# A minibinder against the G domain of Der

This site asks a binder to cover exposed hydrophobic side chains while satisfying the charges around them. Its mostly helical surface has arginines on one flank and mixed charges on the other, so burying the nonpolar middle risks cutting a charged group off from water without giving it a partner.

The target is an EngA-type G domain of the GTPase Der from Chlorobaculum tepidum. All structures and outcomes here are computed predictions, and none comes from an experiment.

Target sequence: IKLAVLGRPNVGKSSLVNALLGTERHIVSDVPGTTRDAIDSVLKRNGEEYVLIDTAGLRKRTKIDAGIEFYSSLRTARAIERCDVALVLLDARLGLESQDMKIIHMAIERKKGVLILVNKWDLVEKDSKTSKAFTDNLQNQLGNIGYIPVIFTSALTKKNCYRAIDTAAEIALNRR

Starting binder, 64 residues: SVEELKRLIRERMENLGEVTLDDAEELMDEVLETGNEEVFDLFGELVKQWLEYEAEEAEEEENQ

Structure prediction before any mutation:
């Protein structure tokens, strides 16, 4: 199962990948000889193998991505094309923005699974009603695609990070 | 060359339906090698227009 970890800069993509890979052995896949080298990571969980697409830059190796918009855009498009499920990360304090909607729509139109991860939940005020209010507002913003599952995660505490993987697996299996 | 690359980028902007992700990525490699801001800006516009074109095409298929 191939997973693309997507989202705007600074939403916690690298932190999520580090949290997942820091507890599992990972294998980096490299395609040498181009400036667009894709370096994948492998996560093994419960006898299943997951490929985290194009994650090398998220760990600290790629500096090109951050400064060039068209590079980031094309890497996102490639990651979506390669994936089974798109993991779209939002910052819990920022919510859903127009660029996030573009990523979600691109994944849907390429017939990919979509799972929304609301990251940095530990930075939001503790209140059990806060997650429901955030989810209700998010579903209102999504409109006719409000069926997309949402999981609240913290890469710092690792809360729900593996639940996100299990949910992504369910999404991938249901779309086969 | 920079001038030839600009010409190729403009041609793709006139034929967005023929642009593929593979084509765009190959062109990106050449653009990045120039280090030229004018080429970067022009290619950035191509990528922006192409992604908008792709979104419009996908919407039409979804509604059919």
């Amino acid at each position: 199962i191939k997973l693309a970890v997507l989202g705007r800069p600074n939403v916690g993509k690298s932190s999520l990948v580090n949290a997942l890979l820091g507890t599992e052995r990972h294998i980096v896949s490299d395609v040498p000889g181009t400036t667009r080298d894709a370096i994948d990571s492998v996560l093994k969980r419960n006898g299943e193998e997951y490929v985290l697409i194009d994650t090398a830059g998220l760990r600290k190796r790629t500096k090109i991505d951050a400064g060039i918009e068209f590079y980031s855009s094309l890497r996102t498009a490639r990651a979506i094309e390669r994936c089974d499920v798109a993991l779209v990360l939002l910052d819990a304090r920022l919510g859903l923005e127009s660029q996030d909607m573009k990523i979600i729509h691109m994944a849907i139109e390429r017939k990919k699974g979509v799972l929304i991860l609301v990251n940095k939940w530990d930075l939001v005020e503790k209140d059990s009603k806060t997650s429901k209010a955030f989810t209700d507002n998010l579903q209102n913003q999504l409109g006719n695609i409000g069926y997309i599952p949402v999981i609240f995660t913290s890469a710092l505490t690792k809360k729900n990070c593996y639940r996100a993987i299990d949910t992504a697996a369910e999404i991938a299996l249901n779309r086969r | 060359s920079v001038e030839e690359l600009k010409r190729l980028i403009r041609e793709r902007m006139e034929n967005l339906g023929e642009v593929t992700l593979d084509d765009a990525e190959e062109l990106m490699d050449e653009v990045l090698e120039t280090g030229n801001e004018e080429v970067f800006d022009l290619f950035g516009e191509l990528v922006k227009q192409w992604l908008e074109y792709e979104a419009e095409e996908a919407e039409e298929e979804e509604n059919q």

Each mutant is built on the current lead, initially the starting binder, and compared with it. Swaps carry forward only when a mutant takes the lead.

## The charged flanks and the aromatic patch

E62Y, near the end of the binder's third helix, replaces a glutamate lying close to the like-charged target E109. Predicted binding is essentially unchanged, and the lead stays. The tyrosine rests against target N144, I145 and Y147 and hydrogen-bonds to the backbone of N144. However, binder E54 and E61 now approach target E109, so the repulsion may simply have moved.

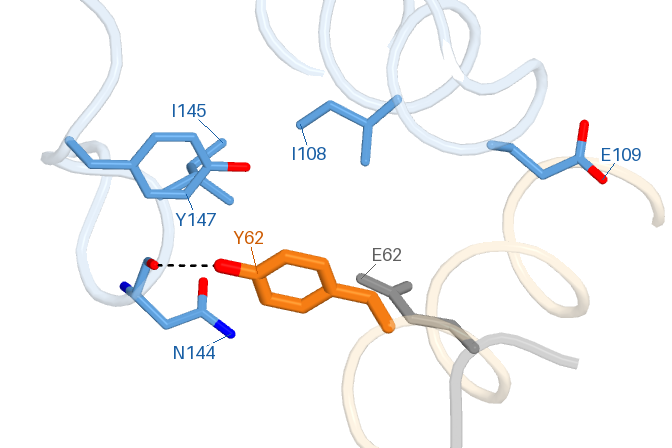
E62Y, with the old side chain in gray, the new one in orange, and target I108, E109, N144, I145 and Y147 in blue. Each close-up shows one of several predicted models, with close polar atoms joined by dashes; the discussion ignores those that don't recur across predictions.

E25Q and E54Y together remove acids from the binder: E25, in the second helix, forms salt bridges with target R36 and R78, and E54, in the third, pairs with target R110. The combination is expected to hurt badly and is dropped. The binder can no longer be placed reliably. Lost charge pairing is a plausible cause, though either swap could be responsible.

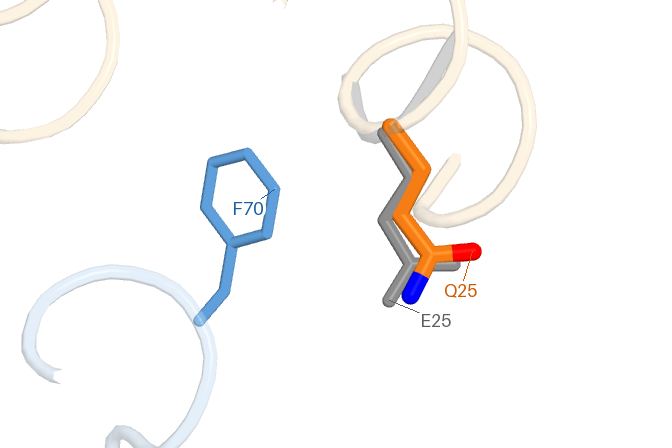
E25Q near target F70, with the old binder laid onto the new pose.

L32I shifts the branch point of a second-helix side chain that touches target F70. This makes no appreciable difference to the prediction and is not kept. The isoleucine only grazes target F70 and Y71, while binder E25 and E26 gain contact with target R36, perhaps offsetting the looser fit.

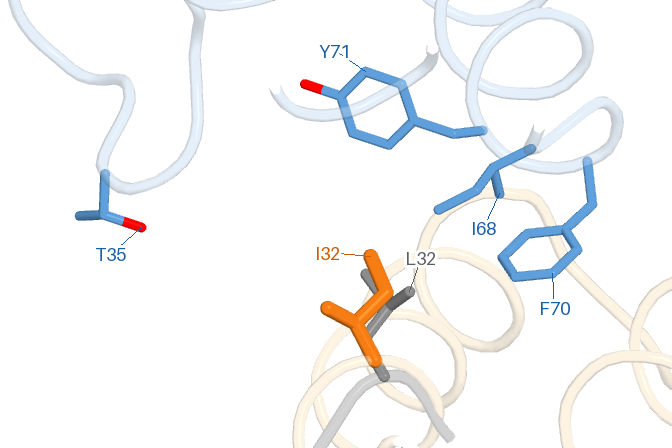
L32I beside target T35, I68, F70 and Y71.

## The hydrophobic middle and its edges

F40L and L51Y both alter the binder's third helix, where F40 lies against target F70 and L51 just reaches target S73 and M106. Together they are expected to hurt severely, so the lead stands. With the binding position uncertain, no new contacts can be trusted. Losing a ring at 40 or burying a hydroxyl at 51 could each be costly.

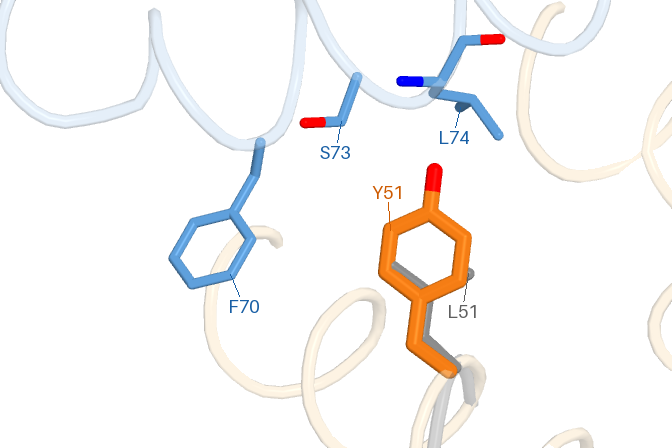
L51Y with target F70, S73 and L74, the old binder superposed on the new pose.

E25D shortens the binder acid that pairs with target R36 and R78, and V47I enlarges a third-helix residue touching target F70 and L74. This mutant is expected to hurt greatly and is set aside. No dependable arrangement emerges. Since the charge is preserved, the trouble may be too little reach at 25 or crowding at 47.

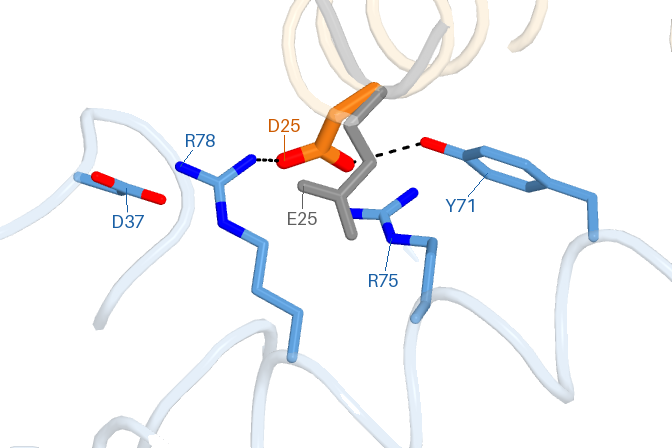
E25D with target D37, Y71, R75 and R78, the old binder overlaid on the new pose.

L51M puts a longer, flexible chain in place of the leucine that skims target S73 and M106. The predicted effect is neutral, and leucine stays. The methionine settles against target M106, binder W50 gains target A77 and M106, and binder K48 pairs with target E69, while binder A58 leaves target E109. The contacts do not explain the lack of gain.

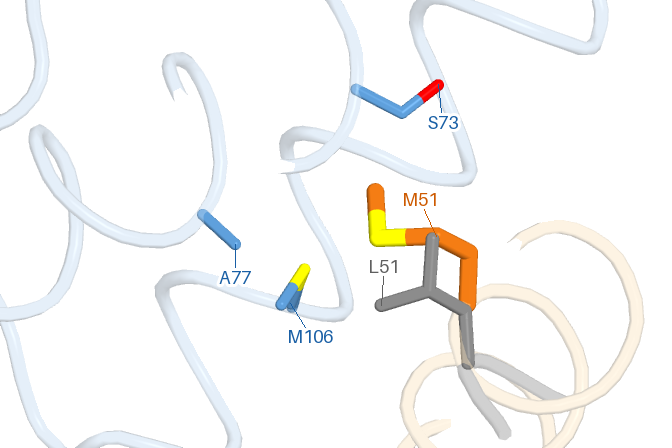
L51M beside target S73, A77 and M106.

L51F and E59F add rings to the third helix, replacing that same leucine and a glutamate in faint contact with target E109. The pair is expected to help, and it becomes the current lead. Binder F51 spreads across target S73, T76, K102, I103 and M106, and binder W50 gains target A77. Binder F59 finds no consistent partner. Better filling by the ring at 51 is the likelier explanation, but removing an acid near target E109 may contribute.

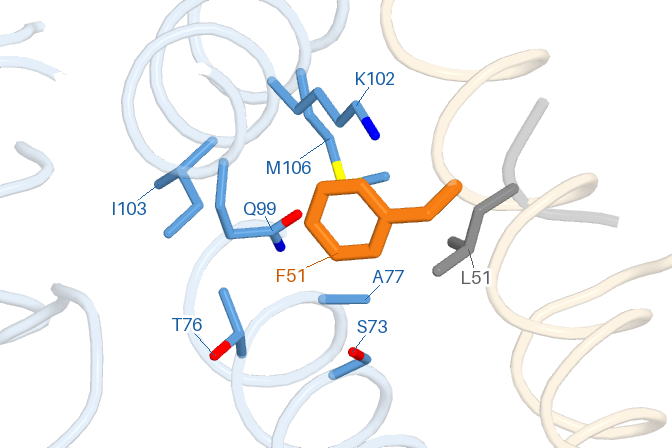
L51F among target S73, T76, A77, Q99, K102, I103 and M106.

L21F enlarges a second-helix leucine nestled against target A77, R78 and E81. On its own, this swap is expected to hurt a great deal, and it is discarded. The binder loses its well-defined placement, suggesting that a spot suited to leucine cannot accommodate a rigid ring.

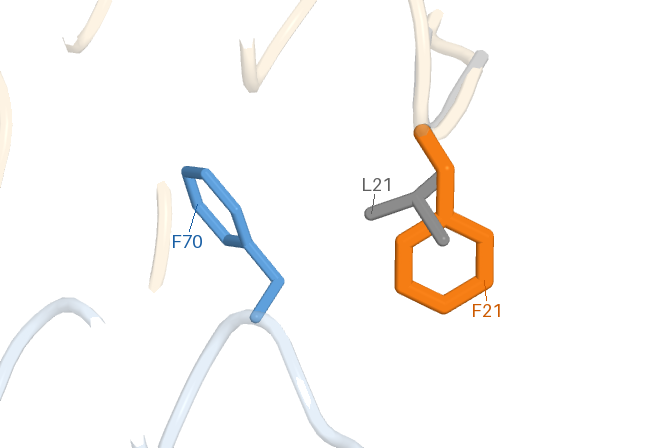
L21F near target F70, with the old binder laid onto the new pose.

V31M and A58Y add bulk at marginal contacts: binder V31, in the second helix, brushes target F70, and binder A58, in the third, brushes target E109. The lead is retained, as the pair is expected to hurt heavily. The modelled complex is too uncertain to interpret, although either larger side chain might obstruct close approach.

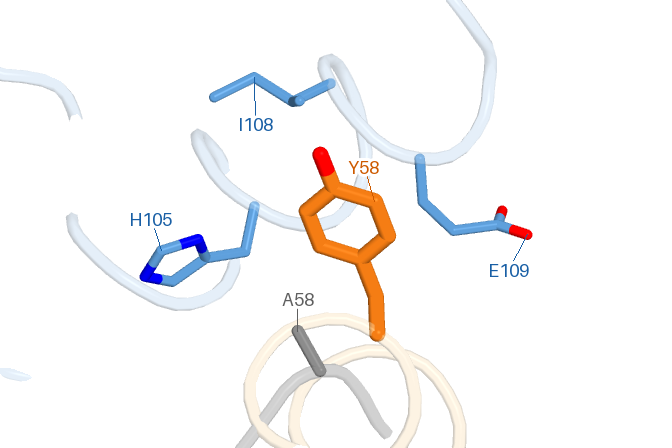
A58Y with target H105, I108 and E109, the old binder superposed on the new pose.

## The aromatic patch and the length of the third helix

M28E puts an acid in place of a second-helix methionine that contacts target F70, Y71 and L74. It comes with E62I, replacing a glutamate that by now has no regular partner. The swaps are expected to help slightly, and both enter the current lead. Binder E28 still touches target F70 and L74, and binder I62 meets target H105 and I108. Nearby, binder A58 gains target H105 and M106, and binder E61 gains target E109. In exchange, binder L21, A24 and F40 lose target E81, L74 and F70, respectively. That trade may explain the small gain, which cannot be assigned to either swap.

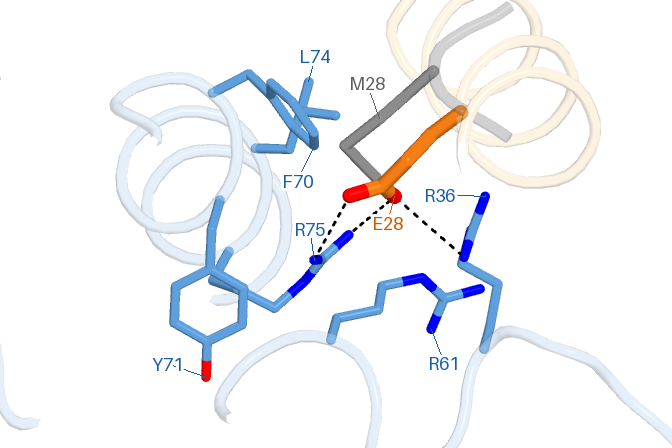
M28E among target R36, R61, F70, Y71, L74 and R75.

E25Q neutralizes the binder's partner for target R78, while F51M removes the ring lying on target S73, T76 and M106. This is expected to hurt sharply, and neither swap is kept. No reliable binding geometry remains. Methionine at 51 earlier matched leucine, whereas every mutant altering binder E25 has fared far worse. Suspicion therefore falls on E25Q, though the lost ring may matter too.

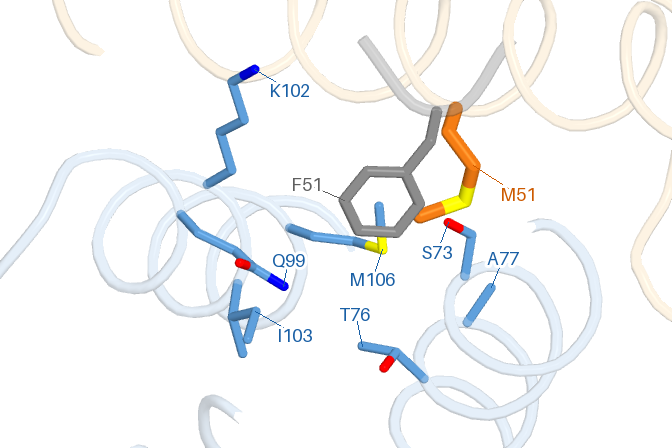
F51M among target S73, T76, A77, Q99, K102, I103 and M106.

W50L shrinks the third-helix tryptophan covering target L74 and A77, and I62Q makes the residue facing target H105 and I108 polar. The mutant is expected to hurt by a wide margin and goes no further. Its position on the target is unresolved. Both swaps give up nonpolar surface, which probably matters, but their shares cannot be separated.

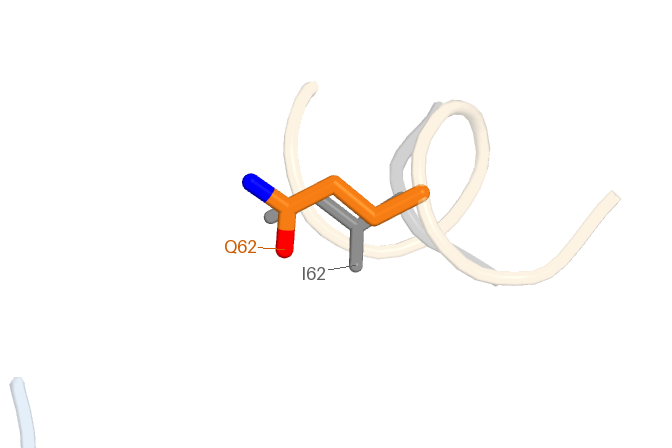
I62Q with the old binder overlaid on the new pose and no target residue near enough to draw.

F40K replaces a binder phenylalanine that, in the current lead, sits against target I64 and I68. The swap is expected to help, and this mutant takes the lead. Binder K40 makes a backbone hydrogen bond with target Y71. Binder F43 moves from target F70 to Y71, and binder V47 also leaves F70. No salt bridge appears, so the benefit may come from reseating this part of the helix around target Y71.

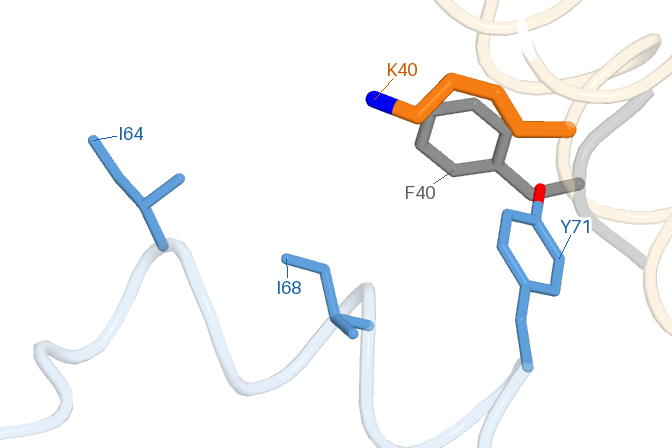
F40K beside target I64, I68 and Y71.

## The periphery

E18A trims a glutamate in a binder loop that has no lasting contact with the target. It is expected neither to help nor to hurt, and the lead is unchanged. The alanine is similarly unengaged. Binder E25 gains contact with target R59 and binder E28 pairs with target R61, but these additions bring no evident benefit.

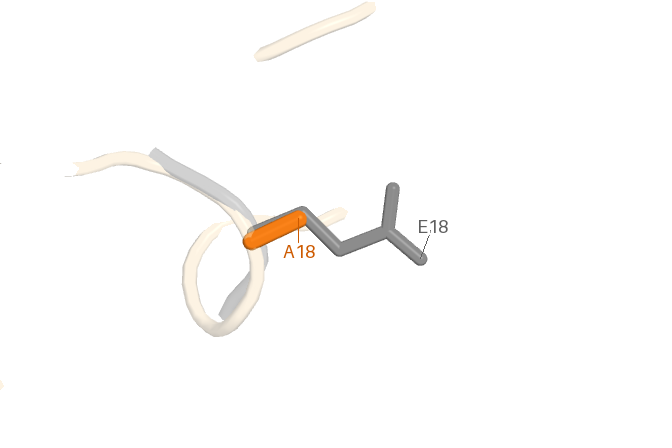
E18A, with no target residue close enough to be shown.

E57R reverses the charge of a third-helix residue that has no stable partner on the target. This swap is expected to help and joins the current lead. The arginine forms a salt bridge with target E109. Its long, positive side chain likely suits a target acid that faces a glutamate-rich stretch of the binder.

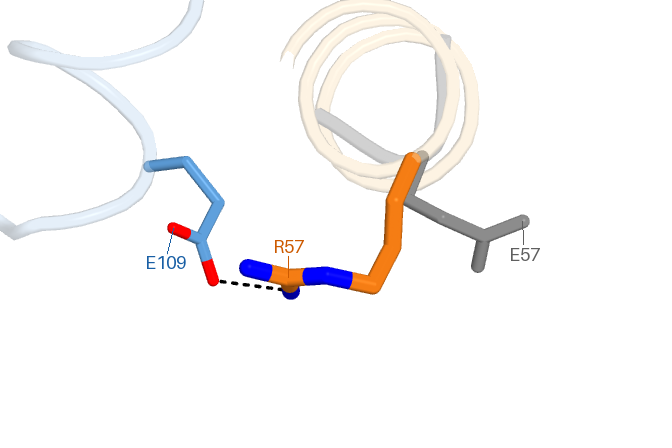
E57R beside target E109.

## The interface as a whole

The best design overall carries M28E, F40K, L51F, E57R, E59F and E62I. It is predicted to be a far better binder than the start, and its interface is modelled with confidence.

Final sequence: SVEELKRLIRERMENLGEVTLDDAEELEDEVLETGNEEVKDLFGELVKQWFEYEAERAFEEINQ

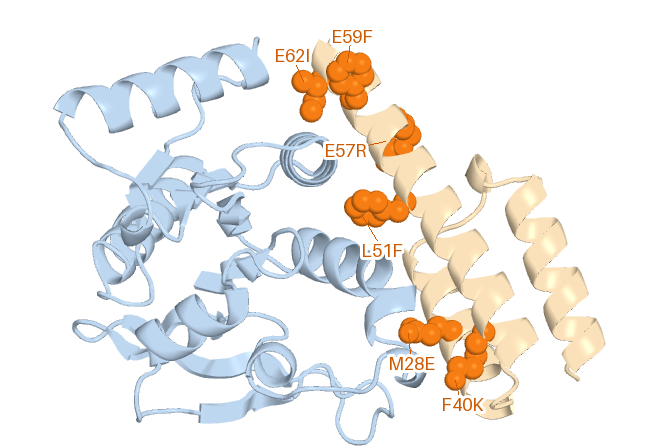
The final complex, with the target in pale blue, the binder in pale orange and the side chains that differ from the start as orange spheres.

The predictions favor a hydrophobic center: binder F43, V47 and W50 around target L74, leucine at binder 21 against target A77 and R78, and phenylalanine at binder 51 over target S73, T76 and M106. Further along, a small A58 and nonpolar F59 and I62 on the binder gather around target H105. At binder 40, beside target Y71, lysine is preferred to phenylalanine.

On the flanks, they favor complementary charges. Binder D22 and E25 pair with target R78, binder E28 with target R36 and R75, binder E52 with target K102, and binder R57 with target E109.

The clearest thing to avoid in the binder is phenylalanine at 21. The predictions also caution against shortening or neutralizing E25, shrinking W50, placing tyrosine at 51 and adding bulk at 31 or 58, although each of these warnings rests on paired swaps.